Interviewer: The target is the heme utilization cytosolic carrier protein HutX from Oceanospirillaceae, with this sequence: MTTPALPSDQVEPLLKALSQWHYCTVIVLHGGCVFEFKGPFPAGSFSHGYYNLNSHGKGFEGHLNLATIKQVSFQDKPHRGKESYAFVFEDEQGAAIFKVFVGRDTDGKLLDNQVEQFKAIQQHLRVNNSDGTES

The starting minibinder is: MSESERELERLFRQVARTRAQRARLASYLGFAREIRRMRRRGASPEAIAILLIFLITEAREALAGLGELGRRIEAVLRRIVEE

A model of the two together, with the target as the first chain:
């Protein structure tokens, strides 16, 4: 039914790859509050267990404790009536820490390259899990 | 610097005329080097596949109008990631 989540050793590679997304929406969830950032996904560097997002003041920044991000799930349900795709970075209990949505152009259409990338990763994980014989 | 990386830089000089084109092609080399580093550190094939998917999809789109030269660039990028 659903795609298995990406395990924790794939979080940092995904964050590095996302630096190519020149426009996306990042949703941060905390204490019933939702913060929404629109723009390029920041480049980052790994240091002492943190992935450090640095946009040089041109977007959001942060320090992601990789020890707390246990998996990444795929969200591909409509959002507010529109086709939508998001990587959901989850804690040990499976609760969303933050989400990264495929971006949209000025006409509100999903960016085709980002959709392709999202689906290619999702499909790669499904093939490996459904075979179960890849030893 | 490897021979594959030198070949890539020679090919880039044939196609990159603007600062933006040069920056884009340099980012592809950076991704390829990162994938190679991950492979050498023993990262899982699944983790490597994420970066590889992004590199291939970005390169194909950017190189689509370059014909044979674009195909050569993609082939060299794939070779670098396997070193």
């Amino acid at each position: 039914m659903t795609t298995p989540a990406l395990p924790s050793d794939q979080v940092e590679p995904l964050l590095k790859a996302l630096s190519q997304w020149h426009y996306c929406t990042v949703i941060v969830l905390h204490g019933g509050c939702v913060f929404e950032f629109k723009g390029p996904f920041p480049a980052g560097s790994f240091s002492h267990g943190y992935y450090n997002l640095n946009s040089h003041g041109k977007g959001f920044e942060g320090h992601l404790n990789l020890a707390t991000i246990k998996q990444v799930s795929f969200q591909d349900k409509p959002h507010r009536g529109k086709e939508s795709y998001a990587f959901v970075f989850e804690d040990e209990q499976g609760a969303a820490i933050f989400k990264v949505f495929v971006g949209r152009d000025t006409d509100g259409k999903l960016l085709d390259n980002q959709v392709e990338q999202f689906k290619a990763i999702q499909q790669h994980l499904r093939v490996n899990n459904s075979d179960g014989t890849e030893s | 610097m490897s021979e594959s990386e030198r070949e890539l830089e020679r090919l880039f000089r044939q196609v990159a005329r603007t600062r933006a084109q040069r920056a884009r092609l340099a980012s592809y080399l950076g991704f390829a080097r990162e994938i190679r580093r991950m492979r050498r550190r023993g990262a899982s094939p699944e983790a490597i596949a994420i970066l590889l998917i992004f590199l291939i999809t970005e390169a194909r789109e950017a190189l689509a109008g370059l014909g044979e030269l674009g195909r050569r660039i993609e082939a060299v990028l794939r070779r670098i990631v396997e070193e």

Designer: All structures and binding effects here are computed rather than measured, and could be mistaken.

Interviewer: Does a binder with F31Y, A47V and I50V bind more tightly or more loosely than the starting design, our reference?

Designer: Far more loosely, by prediction, with no reliable pose. The binder's Phe31 rests on the target's Ala17 and Gln20, its Ala47 sits near Pro13, and its Ile50 nestles among Leu6, Gln10, Leu14 and Ile121. Shortening Ile50 may leave a gap, but the added hydroxyl at 31 or bulk at 47 could also be responsible.

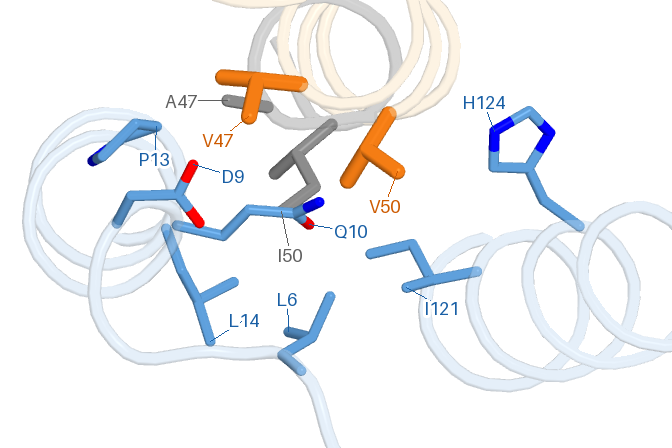
I50V and A47V near the target's Leu6, Pro13 and Ile121, with old side chains gray, new ones orange and target residues blue. The close-ups each come from a single predicted structure, whose polar contacts are dashed; the text counts only contacts that most of the models share.

Interviewer: Is it true that M38I with E46Q would leave binding unaffected?

Designer: No, predicted binding drops. On the binder's second helix, Met38 touches the target's Pro13, whereas isoleucine lies against Lys16, which the binder's Leu51 stops touching. Gln46 settles against the target's Gln10, which glutamate only grazes. The shift around Pro13 and Lys16 may outweigh that gain.

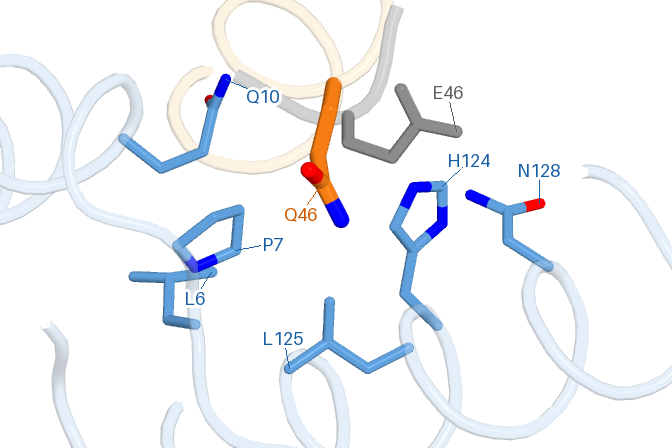
E46Q beside the target's Gln10, His124 and Asn128.

Interviewer: True or false: A49S, F54M and E61D together change binding very little.

Designer: False; modelled binding deteriorates sharply, and no pose is trustworthy. All three lie on the binder's third helix. Ala49 meets the target's His124, Glu61 meets Asn113, and Phe54 spans Ala17, Leu18, Trp21, Gln117 and Ile121. Flexible methionine may fill that largely nonpolar patch poorly, though its effect is not isolated.

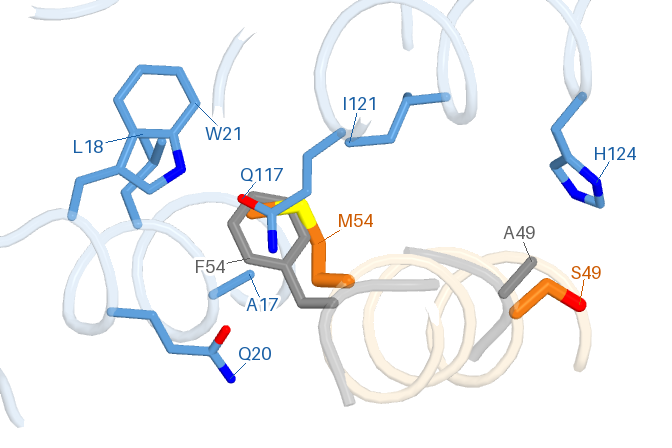
F54M and A49S with the target's Ala17, Trp21, Ile121 and His124.

Interviewer: Say whether combining E34L, F54V and E58A hurts or helps.

Designer: It hurts predicted binding badly, leaving the placement uncertain. The binder's Glu34 forms a salt bridge with the target's Lys16, and its Glu58 hydrogen-bonds to Asn113 and Gln117. Leucine and alanine can make neither kind of link. Position 54 shrinks too, so the cause remains open.

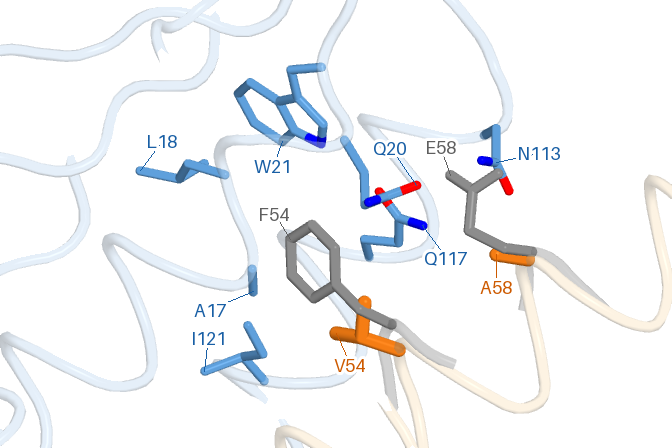
F54V and E58A laid onto the reference pose, near the target's Trp21, Asn113 and Gln117.

Interviewer: What is the expected outcome of F31W, A47M and A49E?

Designer: Binding is likely much impaired, with no dependable pose. Each replacement enlarges a binder side chain facing the target: 31 at Ala17 and Gln20, 47 near Pro13, and 49 at His124. Crowding at 31 or 47 is one possible explanation.

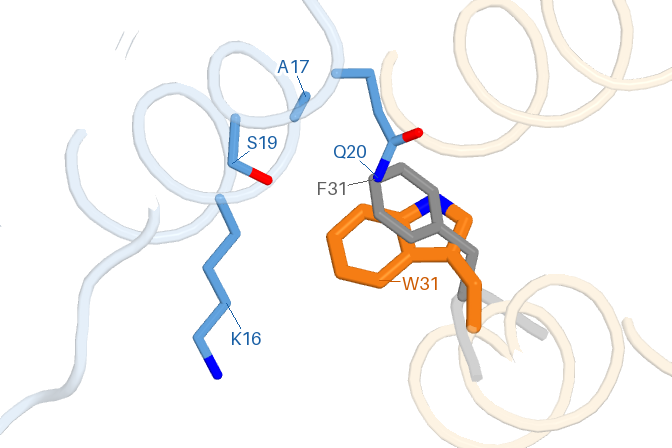
F31W beside the target's Lys16, Ala17 and Gln20.

Interviewer: Do E46V and F54Y improve recognition of the target?

Designer: No, computed recognition worsens greatly, and the binder finds no convincing position. Its Glu46 only skims the target. Tyrosine at 54 would bring a hydroxyl toward the target's Leu18, Trp21 and Ile121, perhaps without space or a hydrogen-bond partner.

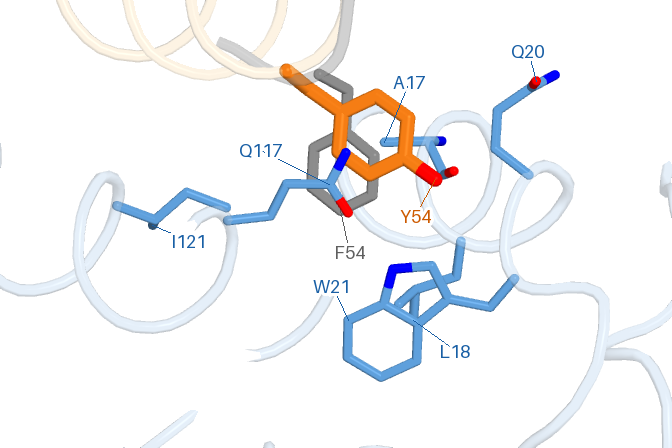
F54Y laid onto the reference pose, among the target's Leu18, Trp21 and Ile121.

Interviewer: Is binding tighter or looser with E34L, A47T and I50R?

Designer: Much looser in the prediction, without a credible pose. Arginine would put a long, charged side chain against the target's Leu6 and Ile121, a plausible mismatch. The binder also gives up its acidic partner for Lys16 and adds bulk near Pro13.

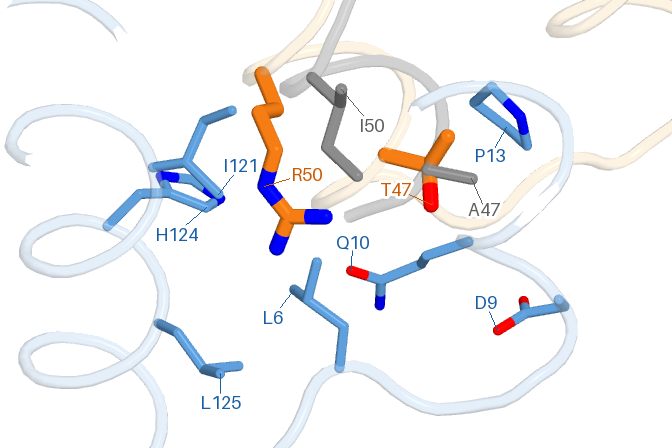
I50R and A47T laid onto the reference pose, near the target's Leu6, Pro13 and Ile121.

Interviewer: Would E34T, A49T and E61L leave binding as it is?

Designer: No, it is expected to fall steeply, with the pose unresolved. Threonine at 34 cannot form the salt bridge with the target's Lys16, threonine at 49 adds a branch beside His124, and leucine puts a nonpolar group by polar Asn113. Any of these could contribute.

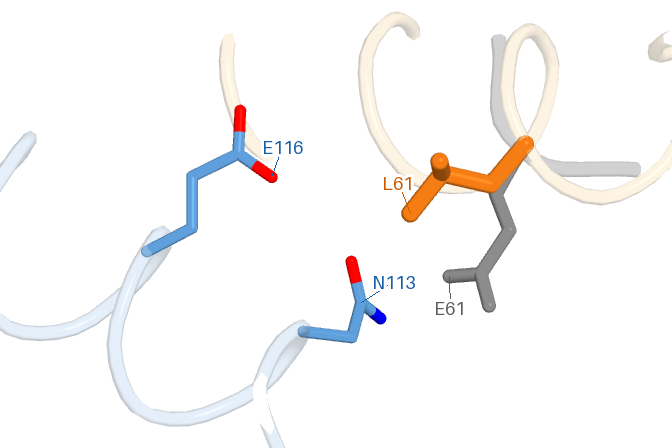
E61L laid onto the reference pose, beside the target's Asn113 and Glu116.

Interviewer: True or false: M38Q, I50E and E61D make little difference.

Designer: False; predicted binding deteriorates severely, and no pose stands out. Burying glutamate among the target's Leu6, Leu14 and Ile121 would probably be costly. The binder also becomes more polar at Pro13 and has less reach toward Asn113.

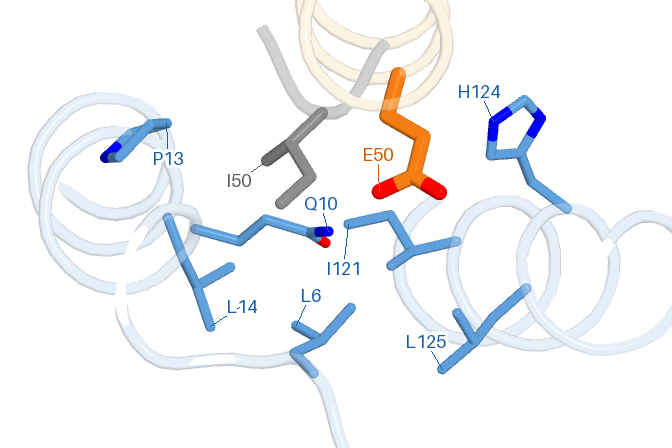
I50E laid onto the reference pose, among the target's Leu6, Leu14 and Ile121.

Interviewer: Do S27E, A49R and E61H help or hurt?

Designer: They help predicted binding. The binder's Ser27 only brushes the target's Gln20, but the longer glutamate hydrogen-bonds to His22. Arg49 keeps the contact with His124 and adds a hydrogen bond. His61 still touches Asn113, reaches Asp112 and hydrogen-bonds to Glu116, plausibly suiting those acidic neighbors better than glutamate does. All three carry forward in the new reference.

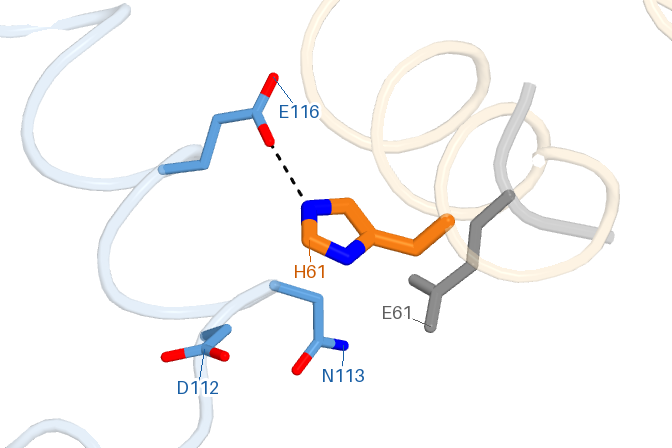
E61H with the target's Asp112, Asn113 and Glu116.

Interviewer: What should we expect from F54V with T57G?

Designer: Binding is likely much improved, and this becomes the reference. The binder's Val54 touches the target's Ala17, Gln20 and Gln117, giving up phenylalanine's reach to Leu14, Leu18, Trp21 and Ile121. Gly57 loses threonine's packing on Glu116 and Gln117.

Those losses do not explain the gain, but smaller residues may let the helix sit differently. The binder's Ile53 now reaches Gln117, its Ser44 hydrogen-bonds to Gln10, and its Arg37 no longer sits close to the like-charged Lys16, although its Arg60 loses a salt bridge to Glu116. F54V also appears in the poorly ranked variant with E34L and E58A, so context evidently matters.

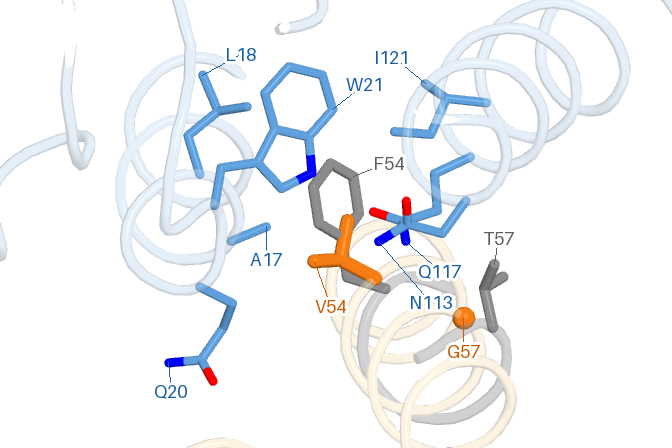
F54V and T57G near the target's Ala17, Gln20, Trp21 and Gln117.

Interviewer: Do Y28K and L51I improve recognition?

Designer: No, modelled recognition worsens. Lys28 gains a hydrogen bond to the target's Gln20, where tyrosine has no lasting contact. Ile51 keeps Pro13 and Ala17 but loses Lys16. The binder's hydrogen bonds to His22 and Gln10 also disappear, as does Val54's contact with Gln117, suggesting a wider disturbance.

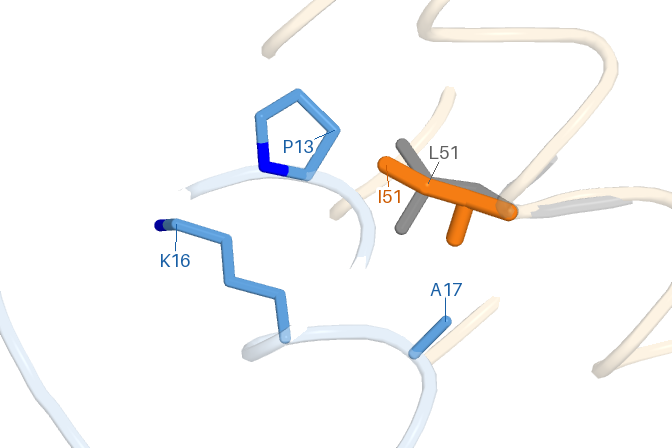
L51I against the target's Pro13, Lys16 and Ala17.

Interviewer: Does the variant with E46D, I53V and E58A bind more tightly or more loosely?

Designer: Far more loosely, the prediction says. The binder's Ile53 covers the target's Gln117, Ala120 and Ile121, while valine retains only Ile121. Ala58 forfeits the hydrogen bonds to Asn113 and Gln117, and the binder's Glu27 loses His22. Position 46 is marginal either way, so the shortening at 53 and 58 seems the likelier cause.

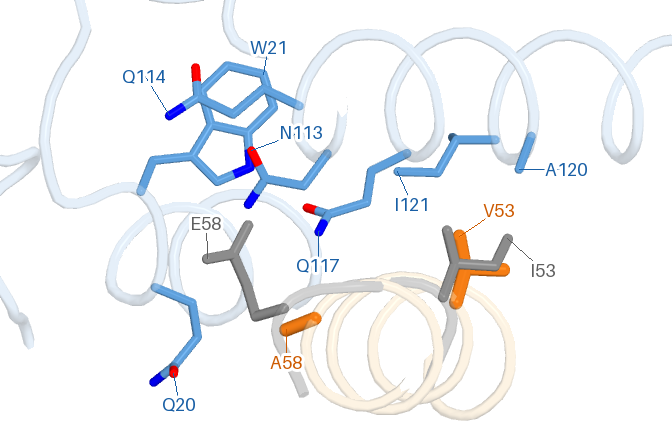
I53V and E58A with the target's Asn113, Gln117, Ala120 and Ile121.

Interviewer: Is binding unaffected by F31V, I50Y and E58T?

Designer: No, computed binding drops heavily, with no believable pose. Valine offers less surface to the target's Ala17 and Gln20, tyrosine may overfill the space by Leu6 and Leu14, and threonine is probably too short to bridge Asn113 and Gln117.

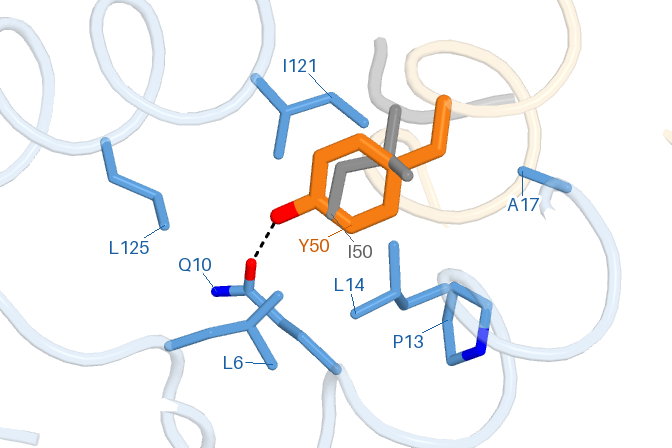
I50Y among the target's Leu6, Leu14 and Ile121.

Interviewer: True or false: M38R with G57K changes binding very little.

Designer: True, as predicted. Arg38 keeps methionine's current contact with the target's Lys16 and adds a salt bridge to Glu12, while Lys57 lies against Glu116 and Gln117, which glycine hardly reaches. However, the binder's Glu34 trades its Lys16 salt bridge for simple packing. The effects may cancel, and the reference stays.

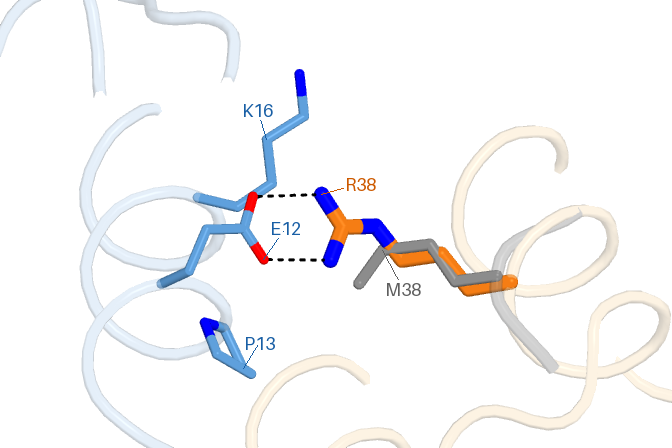
M38R beside the target's Glu12, Pro13 and Lys16.

Interviewer: Does pairing A26Q with L51M hurt or help?

Designer: Neither, by prediction, so the reference stands. Binder position 26 has no persistent target contact either way. Met51 keeps the target's Pro13 but loses Lys16 and Ala17, and hydrogen bonds to Gln10 vanish. A new one from the binder's Arg24 to His22 may partly compensate.

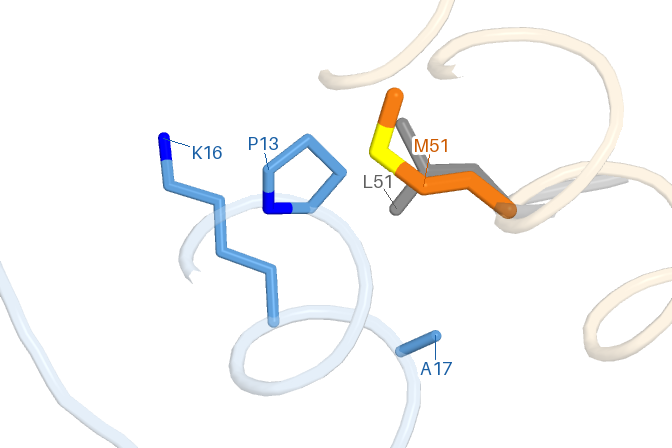
L51M near the target's Pro13, Lys16 and Ala17.

Interviewer: What is the expected outcome of Y28L, E46G and R71E?

Designer: Binding is likely improved, and all three are kept. Leu28 just grazes the target's Gln20, Gly46 remains marginal near Gln10 and His124, and position 71, on the binder's fourth helix, has no steady contact. The benefit may be indirect: the binder's Arg24 now hydrogen-bonds to His22 and to both the side chain and backbone of Gln20, although hydrogen bonds to Gln10 are lost.

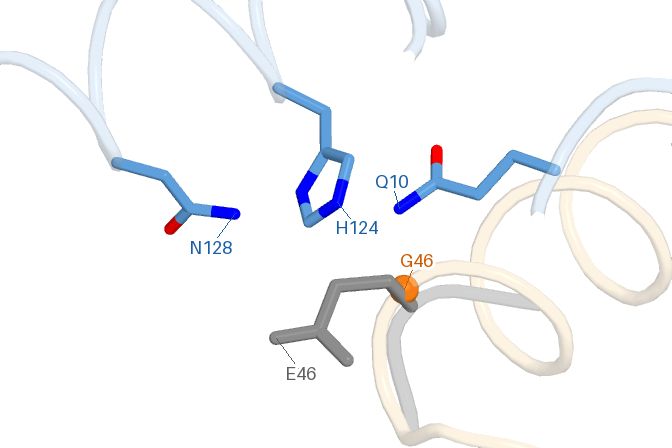
E46G near the target's Gln10, His124 and Asn128.

Interviewer: Which design is best overall?

Designer: That one, carrying S27E, Y28L, E46G, A49R, F54V, T57G, E61H and R71E. It has a confidently modelled interface and is predicted to bind far better than the start: MSESERELERLFRQVARTRAQRARLAELLGFAREIRRMRRRGASPGAIRILLIVLIGEARHALAGLGELGERIEAVLRRIVEE

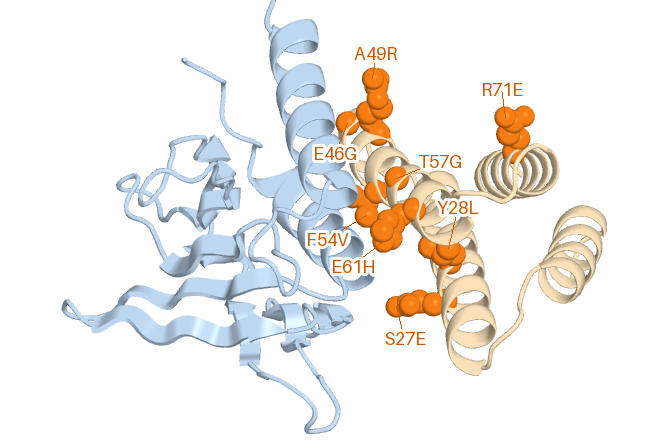
The final complex, with the target pale blue, the binder pale orange and side chains that differ from the start as orange spheres.

Interviewer: What does this target want from a binder?

Designer: The predictions favor a nonpolar center on the binder's second and third helices. Ile50 fits among the target's Leu6, Leu14 and Ile121, Ile53 covers Ala120 and Ile121, Leu51 and small Ala47 meet Pro13, and Phe31 rests on Ala17 and Gln20. Valine at 54, paired with glycine at 57, is preferred to the bulkier starting pair.

Around that center, they favor polar binder side chains with enough reach: Arg24 and Glu27 for the target's Gln20 and His22, Glu34 for Lys16, Glu58 for Asn113 and Gln117, Arg49 at His124, and His61 at Asn113.

They disfavor charging or resizing Ile50, replacing Phe31, enlarging Ala47, shortening Ile53, and removing the acid at 34 or 58. Every variant combines replacements, so these single-position preferences are inferences, strongest where several variants agree.